Engineer: The target is a DUF1508 domain-containing protein from Pseudomonas: MSATSRECVVKFDGAGFFTNTVKGKRASCTWSDQIAAQRLADRLFGEGQGVIAKLPAQPGDKANYIESRWSLSGGRDV

The starting antibody Fv, numbered sequentially along each chain, is: VH: EVQLVESGGVVVQPGGSLRLSCAASGFTFSVPLMSWVRQAPGKGLEWVSLIQIKKGLKYYADSVKGRFTISRDNSKNSLYLQMSSLRAEDTALYYCASRLPIPTEEGNEIMDVWGKGTTVTVSS VL: DIQMTQSPSSLSASVGDRVTITCQASQVIDEQLNWYQQKPGKAPKLLIYDASKLATGVPSRFSGSGSGTDFTFTISSLQPEDIATYYCQQDKTYPYTFGPGTKVDIK

Backbone model:
Amino acid sequence: MSATSRECVVKFDGAGFFTNTVKGKRASCTWSDQIAAQRLADRLFGEGQGVIAKLPAQPGDKANYIESRWSLSGGRDV
Amino acid sequence: EVQLVESGGVVVQPGGSLRLSCAASGFTFSVPLMSWVRQAPGKGLEWVSLIQIKKGLKYYADSVKGRFTISRDNSKNSLYLQMSSLRAEDTALYYCASRLPIPTEEGNEIMDVWGKGTTVTVSS
Amino acid sequence: DIQMTQSPSSLSASVGDRVTITCQASQVIDEQLNWYQQKPGKAPKLLIYDASKLATGVPSRFSGSGSGTDFTFTISSLQPEDIATYYCQQDKTYPYTFGPGTKVDIK
């Protein structure tokens, strides 16, 4: 049985990096899109349990201010 | 291993100018965030300025806006703080600091690197 | 700008004591609160990030908790090497701001 997986995008708004809302959760980081995604994964799956992996950029991402795309899963136990 | 070494701190008169330098070494890639933090003698820490490297954005504490300019030279892997219109209250130990994500067994953690600081004294 | 306050401004405790320091932000900062240790004559060292996460190599006697505006830093069993000033620092919004510091001494 595979772990549940989610995806997010991270955007930049001139003041920081922020995720879209996933299952009612979102996250931000003023200095790193990678940390913003990690924070979201931990909010979805539990502190210290979020696992992120970077996804390929898609056409139109730059025009839509998408900095990066991430898969989010709860692959590690506490 | 990332190391930060500050230089350029001296005694300077009020109204004077000074440029601080911070040499970064041991990087295999760009650091996402670099900052200047100061500490007046016997006082607490004060964030002064930062540059967010990915977007090139620069931020300043209100106490130094219009007088200090942060800049970076990627070719020299160096951070600078150009200070002008110096005041006695700018007397402090000035630290260069950086922050980057690192992968660990616990997930993506934050690594925080500080230099030893360089002393600026503004005195008549 | 977000103002940070800390309590107490200083404390003395015995080796082995539990030490608690509080930090308050003037605006909601979620969990984006860091704790720094500064030993005399040294640069600050990050101990706790994101309110509760231990930085690499930091002993497990250090911990943090809280969210929103109210945060707590705890040393579960004070050791002689923990003599330092402890600062909270928010990075939710620019400019980043520090608390005024809490000086911890051994009795």
């Amino acid at each position: 049985m595979s772990a549940t997986s989610r995806e997010c995008v991270v955007k930049f708004d001139g003041a920081g990096f922020f995720t879209n809302t996933v299952k009612g959760k979102r996250a931000s980081c003023t200095w790193s899109d990678q940390i913003a995604a990690q924070r979201l994964a931990d909010r979805l799956f539990g502190e210290g349990q979020g696992v992120i992996a970077k996804l390929p950029a898609q056409p139109g991402d730059k025009a839509n201010y998408i900095e990066s795309r991430w898969s989010l899963s709860g692959g590690r136990d506490v | 291993e990332v190391q930060l070494v500050e230089s350029g701190g001296v005694v300077v008169q009020p109204g004077g100018s000074l440029r601080l330098s911070c040499a970064a070494s041991g990087f295999t890639f760009s650091v996402p965030l670099m900052s200047w933090v100061r500490q007046a003698p016997g006082k607490g820490l004060e964030w002064v300025s930062l540059i967010q490297i990915k977007k090139g954005l620069k931020y300043y504490a209100d106490s130094v806006k219009g007088r200090f300019t942060i800049s970076r030279d990627n070719s020299k892997n160096s951070l600078y703080l150009q200070m002008s219109s110096l005041r006695a209250e700018d007397t402090a130990l000035y630290y260069c600091a950086s922050r980057l994500p690192i992968p660990t067994e616990e997930g993506n953690e934050i690594m925080d690197v500080w230099g030893k600081g360089t002393t600026v004294t503004v005195s008549s | 700008d977000i103002q940070m306050t800390q309590s107490p401004s200083s404390l003395s405790a015995s080796v082995g004591d539990r030490v608690t320091i509080t930090c308050q932000a003037s605006q909601v900062i979620d969990e984006q609160l860091n704790w720094y240790q500064q030993k005399p004559g040294k640069a600050p060292k990050l101990l706790i990030y994101d309110a509760s996460k231990l930085a690499t190599g930091v002993p497990s006697r250090f911990s943090g908790s809280g969210s929103g505006t109210d945060f707590t830093f705890t040393i579960s069993s004070l050791q002689p090497e923990d003599i330092a000033t402890y600062y909270c620092q928010q990075d939710k919004t620019y400019p980043y701001t520090f608390g005024p510091g809490t000086k911890v001494d051994i009795k």

Analyst: Every structure and every shift in binding here is a prediction, not a measurement.

Engineer: On the heavy chain, HC Gly107 only grazes target Gln38. What does HC Gly107 to Arg do?

Analyst: It scores far below the starting design, which remains the template. No reliable binding pose emerges, so contacts cannot explain why arginine fares badly in this setting.

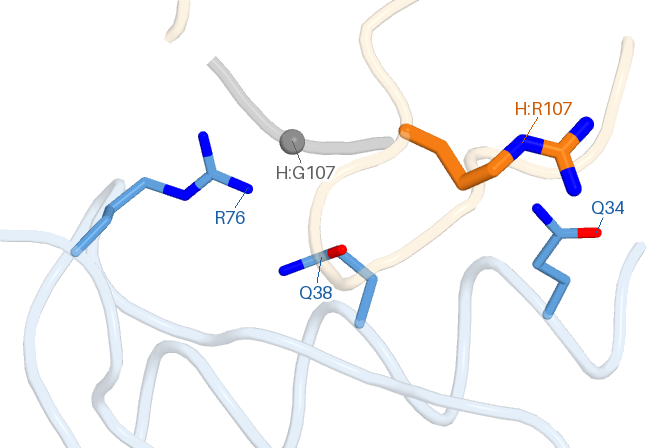
HC Gly107 to Arg, overlaid on the template's pose, with the old residue gray, the new orange, and target Gln34, Gln38 and Arg76 blue. Throughout, dashed lines are the polar contacts of just the one model drawn; the discussion ignores those that don't recur across predictions.

Engineer: And HC Lys54 to Met? The lysine rests against target Phe17 and Glu67, forming salt bridges with Asp33 and Glu67.

Analyst: That is predicted to be strongly deleterious. The pose becomes uncertain, perhaps because uncharged methionine cannot pair with those acids.

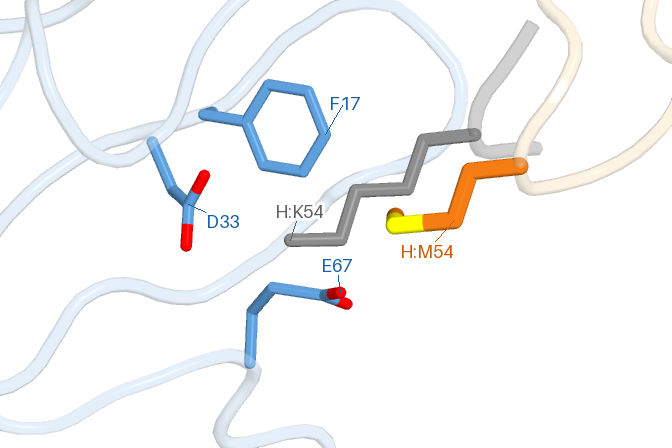
HC Lys54 to Met, overlaid on the template's pose near target Phe17, Asp33 and Glu67.

Engineer: On the light chain, LC Gln32 lies against target Arg39 and hydrogen-bonds to it. What about LC Gln32 to Ile?

Analyst: This variant is predicted to bind more tightly and becomes the template. Isoleucine keeps the packing, while LC Asp30 gains a salt bridge to target Arg43 and LC Asp91 a hydrogen bond to target Trp31. A nonpolar side chain may suit the arginine's hydrocarbon stem and help its neighbors settle.

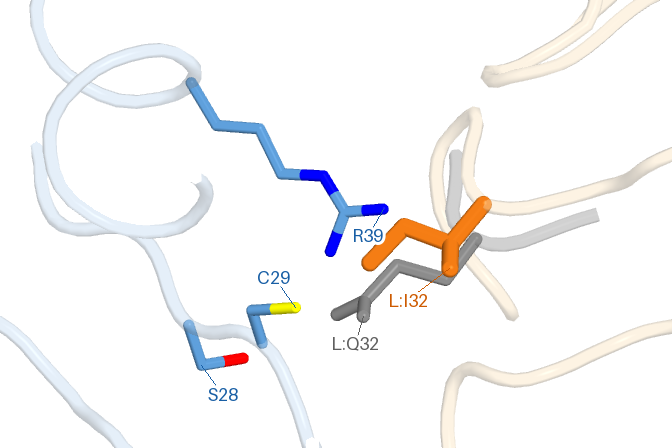
LC Gln32 to Ile beside target Ser28, Cys29 and Arg39.

Engineer: How about HC Tyr59 to Phe with LC Asp50 to Glu? The tyrosine hydrogen-bonds to target Gly14's backbone, and the aspartate pairs with target Arg39.

Analyst: Together they score far below the template. Phenylalanine, lacking the hydroxyl, makes no lasting contact; glutamate keeps the salt bridge and adds packing against that arginine. The lost bond, the longer acid or both could be responsible.

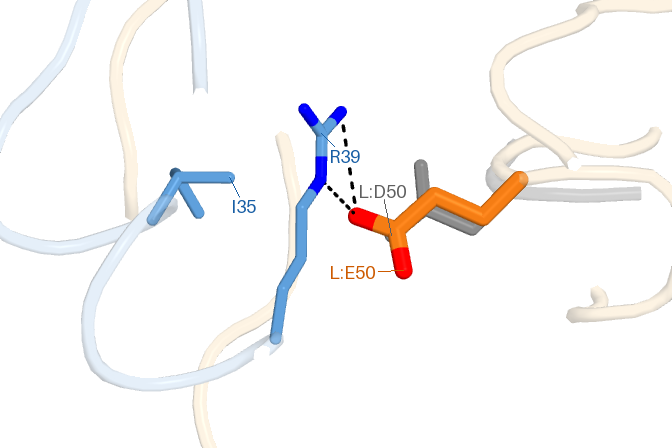
LC Asp50 to Glu beside target Ile35 and Arg39.

Engineer: Suppose HC Tyr59 to Arg comes with LC Tyr96 to Val. The first tyrosine bonds to target Gly14; the second touches and hydrogen-bonds to target Thr30.

Analyst: Predicted binding is weaker. Arginine preserves the backbone bond, but valine loses hold of target Thr30, and HC Leu57 leaves target Phe12. Valine is probably too short, though either change may contribute.

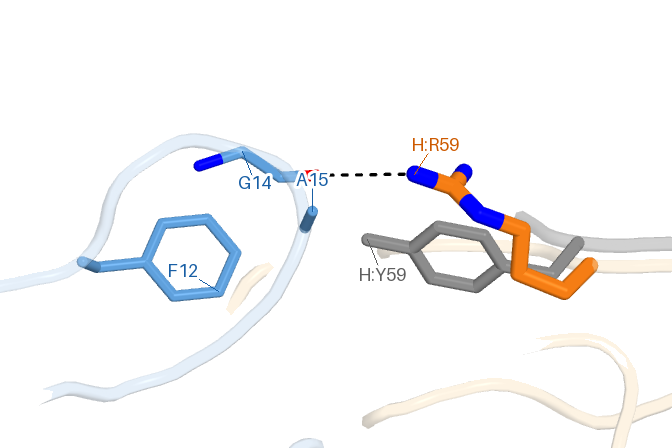
HC Tyr59 to Arg near target Phe12, Gly14 and Ala15.

Engineer: What of HC Pro101 to Val with LC Tyr96 to Glu? The proline sits against target Trp31, Gln34 and Ile35, the tyrosine against target Thr30.

Analyst: The pair is predicted to be deleterious. Valine misses target Gln34, glutamate hardly reaches target Thr30, and LC Asp91 loses its backbone bond to that threonine. A looser grip on this target loop may be the cause.

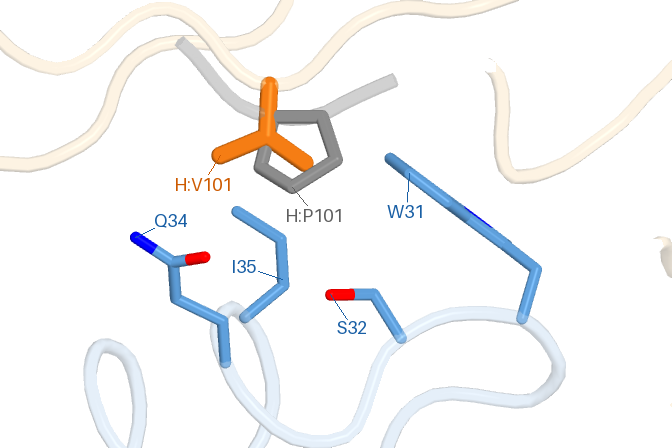
HC Pro101 to Val beside target Trp31, Gln34 and Ile35.

Engineer: And HC Gly107 to Arg with HC Asn108 to Ala, both in CDR-H3? The glycine skims target Gln38; the asparagine hydrogen-bonds to target Gln34 and Gln38 and leans on the former.

Analyst: This scores above the template and replaces it. Arginine forms a salt bridge with target Asp42, rests against Gln38 and Gly48, and bonds to the backbones of Gly48 and Gly50. Alanine retains the packing and a backbone bond to target Gln38. HC Glu106 now touches target Val51 and pairs backbones with Ile52, although HC Pro101 leaves target Gln34. Since arginine alone scores poorly on the starting design, a smaller neighbor plausibly gives it room.

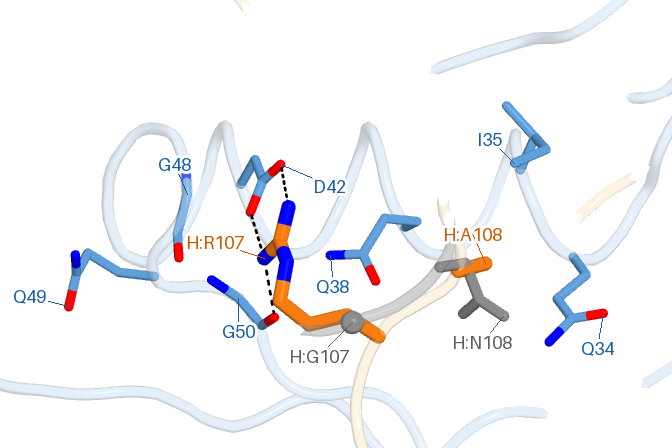
HC Gly107 to Arg and HC Asn108 to Ala among target Gln34, Gln38, Asp42, Gly48 and Gly50.

Engineer: What about HC Gln52 to Leu with HC Pro103 to Gln? The old glutamine touches target Phe17, while the proline has no persistent partner.

Analyst: The combination is predicted to be beneficial, and both changes join the template. Leucine nestles against target Phe12 and Trp31, and HC Gln103 hydrogen-bonds to target Gln34. HC Pro101 regains target Gln34 and HC Ala108 settles against target Gln38, though HC Lys54 loses its bridge to target Glu67. Both the nonpolar packing and the added bond may help.

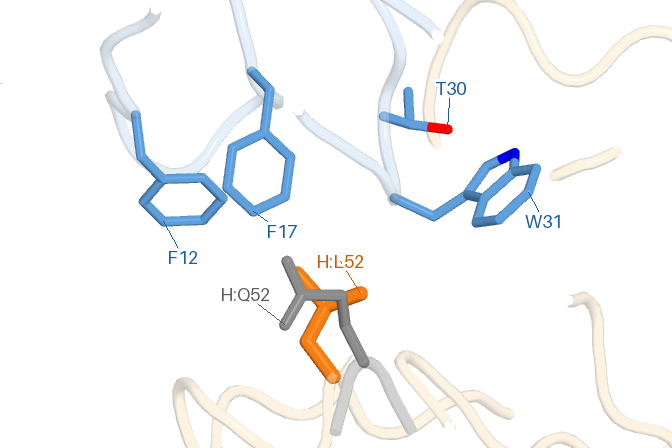
HC Gln52 to Leu among target Phe12, Phe17 and Trp31.

Engineer: HC Arg99 lies against target Trp31, which HC Leu100 just brushes. How do HC Arg99 to Lys and HC Leu100 to Ser fare together?

Analyst: The variant is predicted to bind much more weakly, and it has no dependable pose. Arginine's flat end may suit the tryptophan ring better than lysine does, or serine may unsettle the loop.

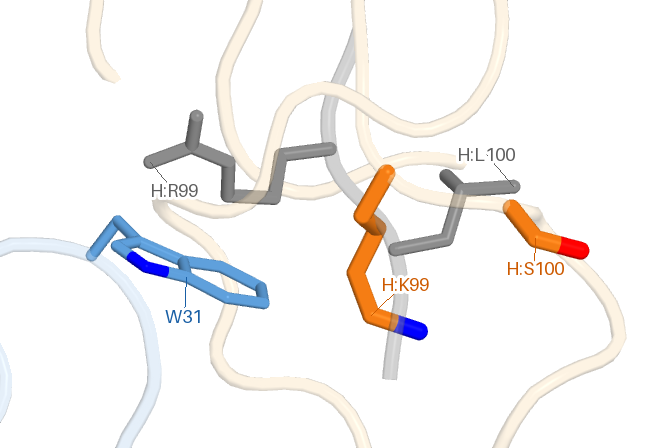
HC Arg99 to Lys and HC Leu100 to Ser, overlaid on the template's pose near target Trp31.

Engineer: And HC Pro101 to Val with HC Glu106 to Gly? The proline contacts target Trp31, Gln34 and Ile35, the glutamate target Val51 and Ile52.

Analyst: That is predicted to be neutral, so the template stays. Valine keeps proline's partners, and glycine keeps the backbone bond to target Ile52 while losing Val51. HC Gln103 switches from target Gln34 to Ile52's backbone. The glutamate side chain seems dispensable here.

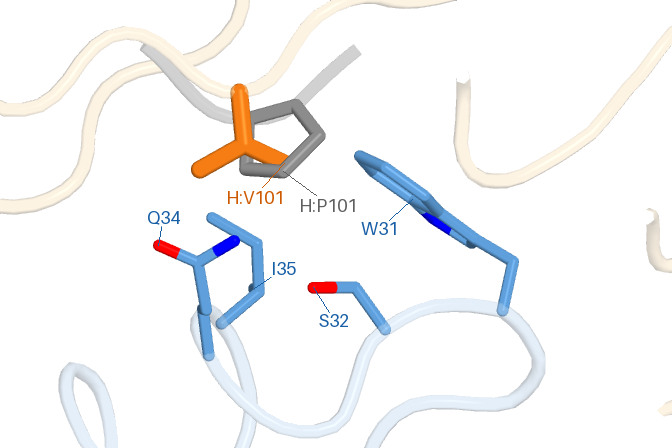
HC Pro101 to Val near target Trp31, Gln34 and Ile35.

Engineer: What about HC Leu100 to Ala with LC Tyr96 to Trp? The leucine grazes target Trp31; the tyrosine touches and bonds to target Thr30.

Analyst: It scores about level with the template, which is kept. Alanine remains peripheral, while tryptophan bonds to target Thr30 and leans on Trp31. An aromatic hydrogen-bond donor apparently serves in either form.

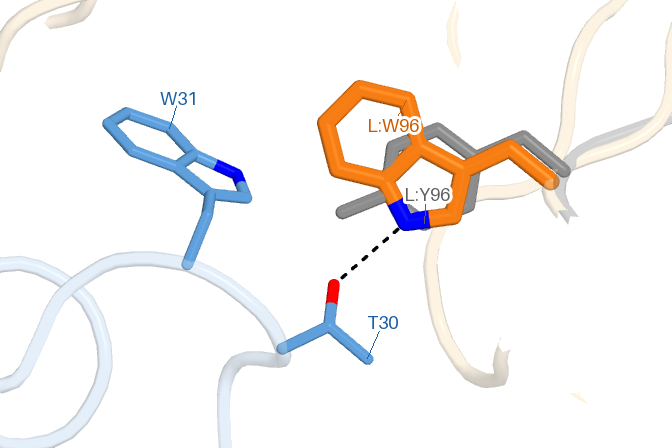
LC Tyr96 to Trp beside target Thr30 and Trp31.

Engineer: Consider HC Glu106 to Asp with LC Ile32 to Arg. The glutamate meets target Val51 and Ile52, the isoleucine target Arg39.

Analyst: This scores below the template. Aspartate bridges to target Arg76 but loses the backbone bond to Ile52. Arginine bonds to target Ser28, yet sits near the positive Arg39 and Arg43. Packing also lapses between HC Ala108 and target Gln38, and between LC Tyr96 and target Thr30. Repulsion and lost contacts probably outweigh the gains.

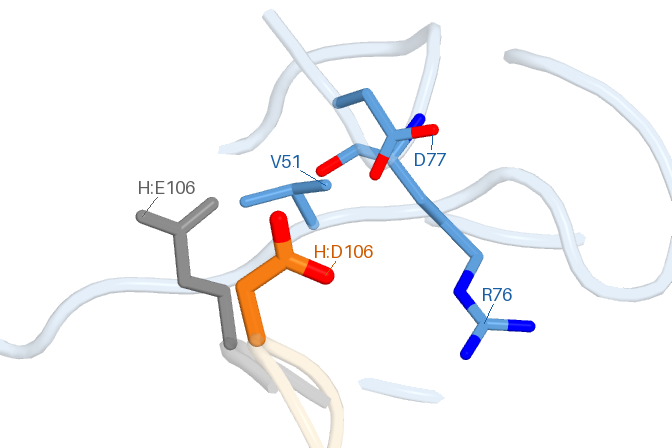
HC Glu106 to Asp near target Val51, Arg76 and Asp77.

Engineer: And HC Ile110 to Tyr with LC Lys53 to Arg? The isoleucine touches target Trp31 and Ile35; the lysine pairs with target Asp42.

Analyst: They are predicted to be strongly deleterious, leaving no trustworthy pose. Tyrosine may be too bulky, but its effect cannot be separated from arginine's.

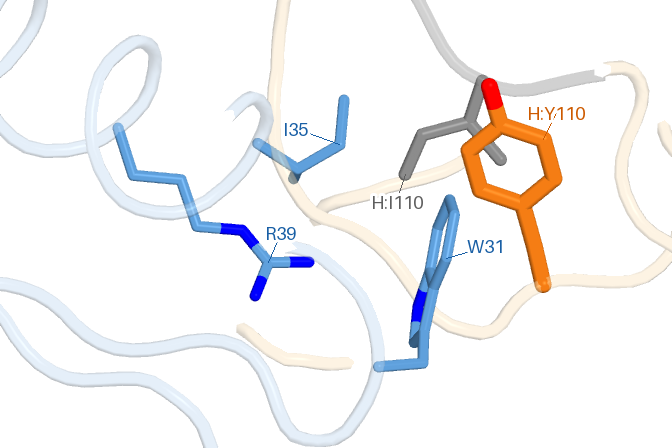
HC Ile110 to Tyr, overlaid on the template's pose near target Trp31, Ile35 and Arg39.

Engineer: What does LC Asp50 to Trp do, at the salt bridge with target Arg39?

Analyst: Much weaker binding is predicted, with no settled pose. Tryptophan removes the complementary charge and probably crowds the site.

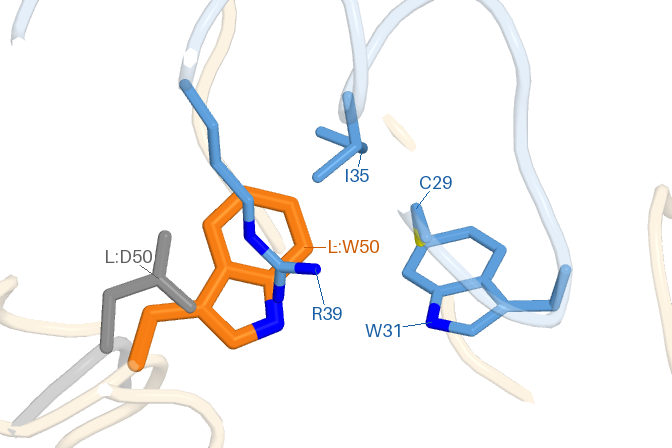
LC Asp50 to Trp, overlaid on the template's pose near target Trp31, Ile35 and Arg39.

Engineer: And LC Asp50 to Glu alone, at that same bridge?

Analyst: It scores below the template. Glutamate keeps the bridge and presses against target Arg39, so the contacts show no obvious cause; its extra length may fit poorly. The larger drop alongside HC Tyr59 to Phe suggests that hydroxyl matters too, though the templates differ.

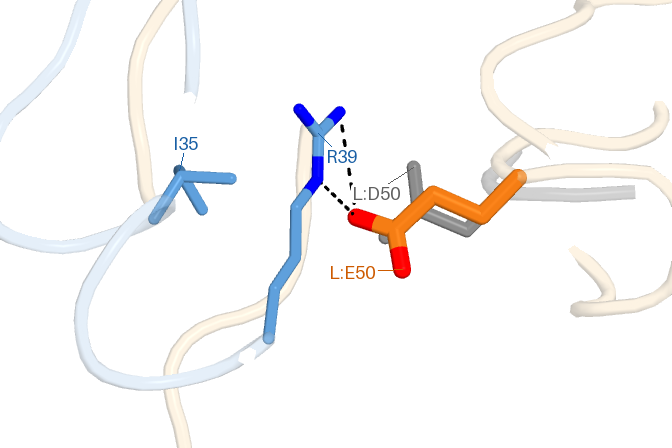
LC Asp50 to Glu near target Ile35 and Arg39.

Engineer: Which design comes out best?

Analyst: The one carrying LC Gln32 to Ile, HC Gly107 to Arg, HC Asn108 to Ala, HC Gln52 to Leu and HC Pro103 to Gln. It scores far above the start, with a confidently predicted interface: VH: EVQLVESGGVVVQPGGSLRLSCAASGFTFSVPLMSWVRQAPGKGLEWVSLILIKKGLKYYADSVKGRFTISRDNSKNSLYLQMSSLRAEDTALYYCASRLPIQTEERAEIMDVWGKGTTVTVSS VL: DIQMTQSPSSLSASVGDRVTITCQASQVIDEILNWYQQKPGKAPKLLIYDASKLATGVPSRFSGSGSGTDFTFTISSLQPEDIATYYCQQDKTYPYTFGPGTKVDIK

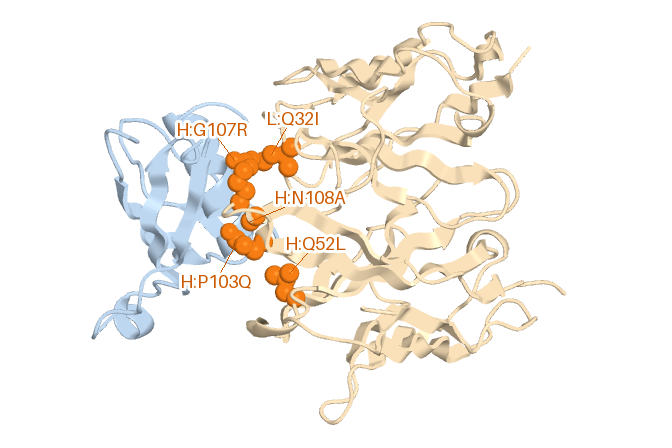
The final complex, with the target pale blue, the binder pale orange and the changed side chains as orange spheres.

Engineer: What does this target want from a binder?

Analyst: The predictions favor surrounding target Trp31 with HC Arg99 and compact nonpolar residues, including HC Leu52, Pro101 and Ile110. They favor an aromatic hydrogen-bond donor at LC position 96 for target Thr30, and HC Tyr59 for target Gly14's backbone. Target Arg39 appears best served by the short acid LC Asp50 and the nonpolar LC Ile32. HC Arg107, with a small neighbor at 108, reaches target Asp42 while the backbone at HC position 106 pairs with target Ile52.

They disfavor enlarging LC Asp50 and, at least in the starting design, removing HC Lys54's charge. Paired changes also caution, less certainly, against positive charge at LC position 32, valine or glutamate at LC position 96, bulk at HC position 110 and replacing HC Arg99.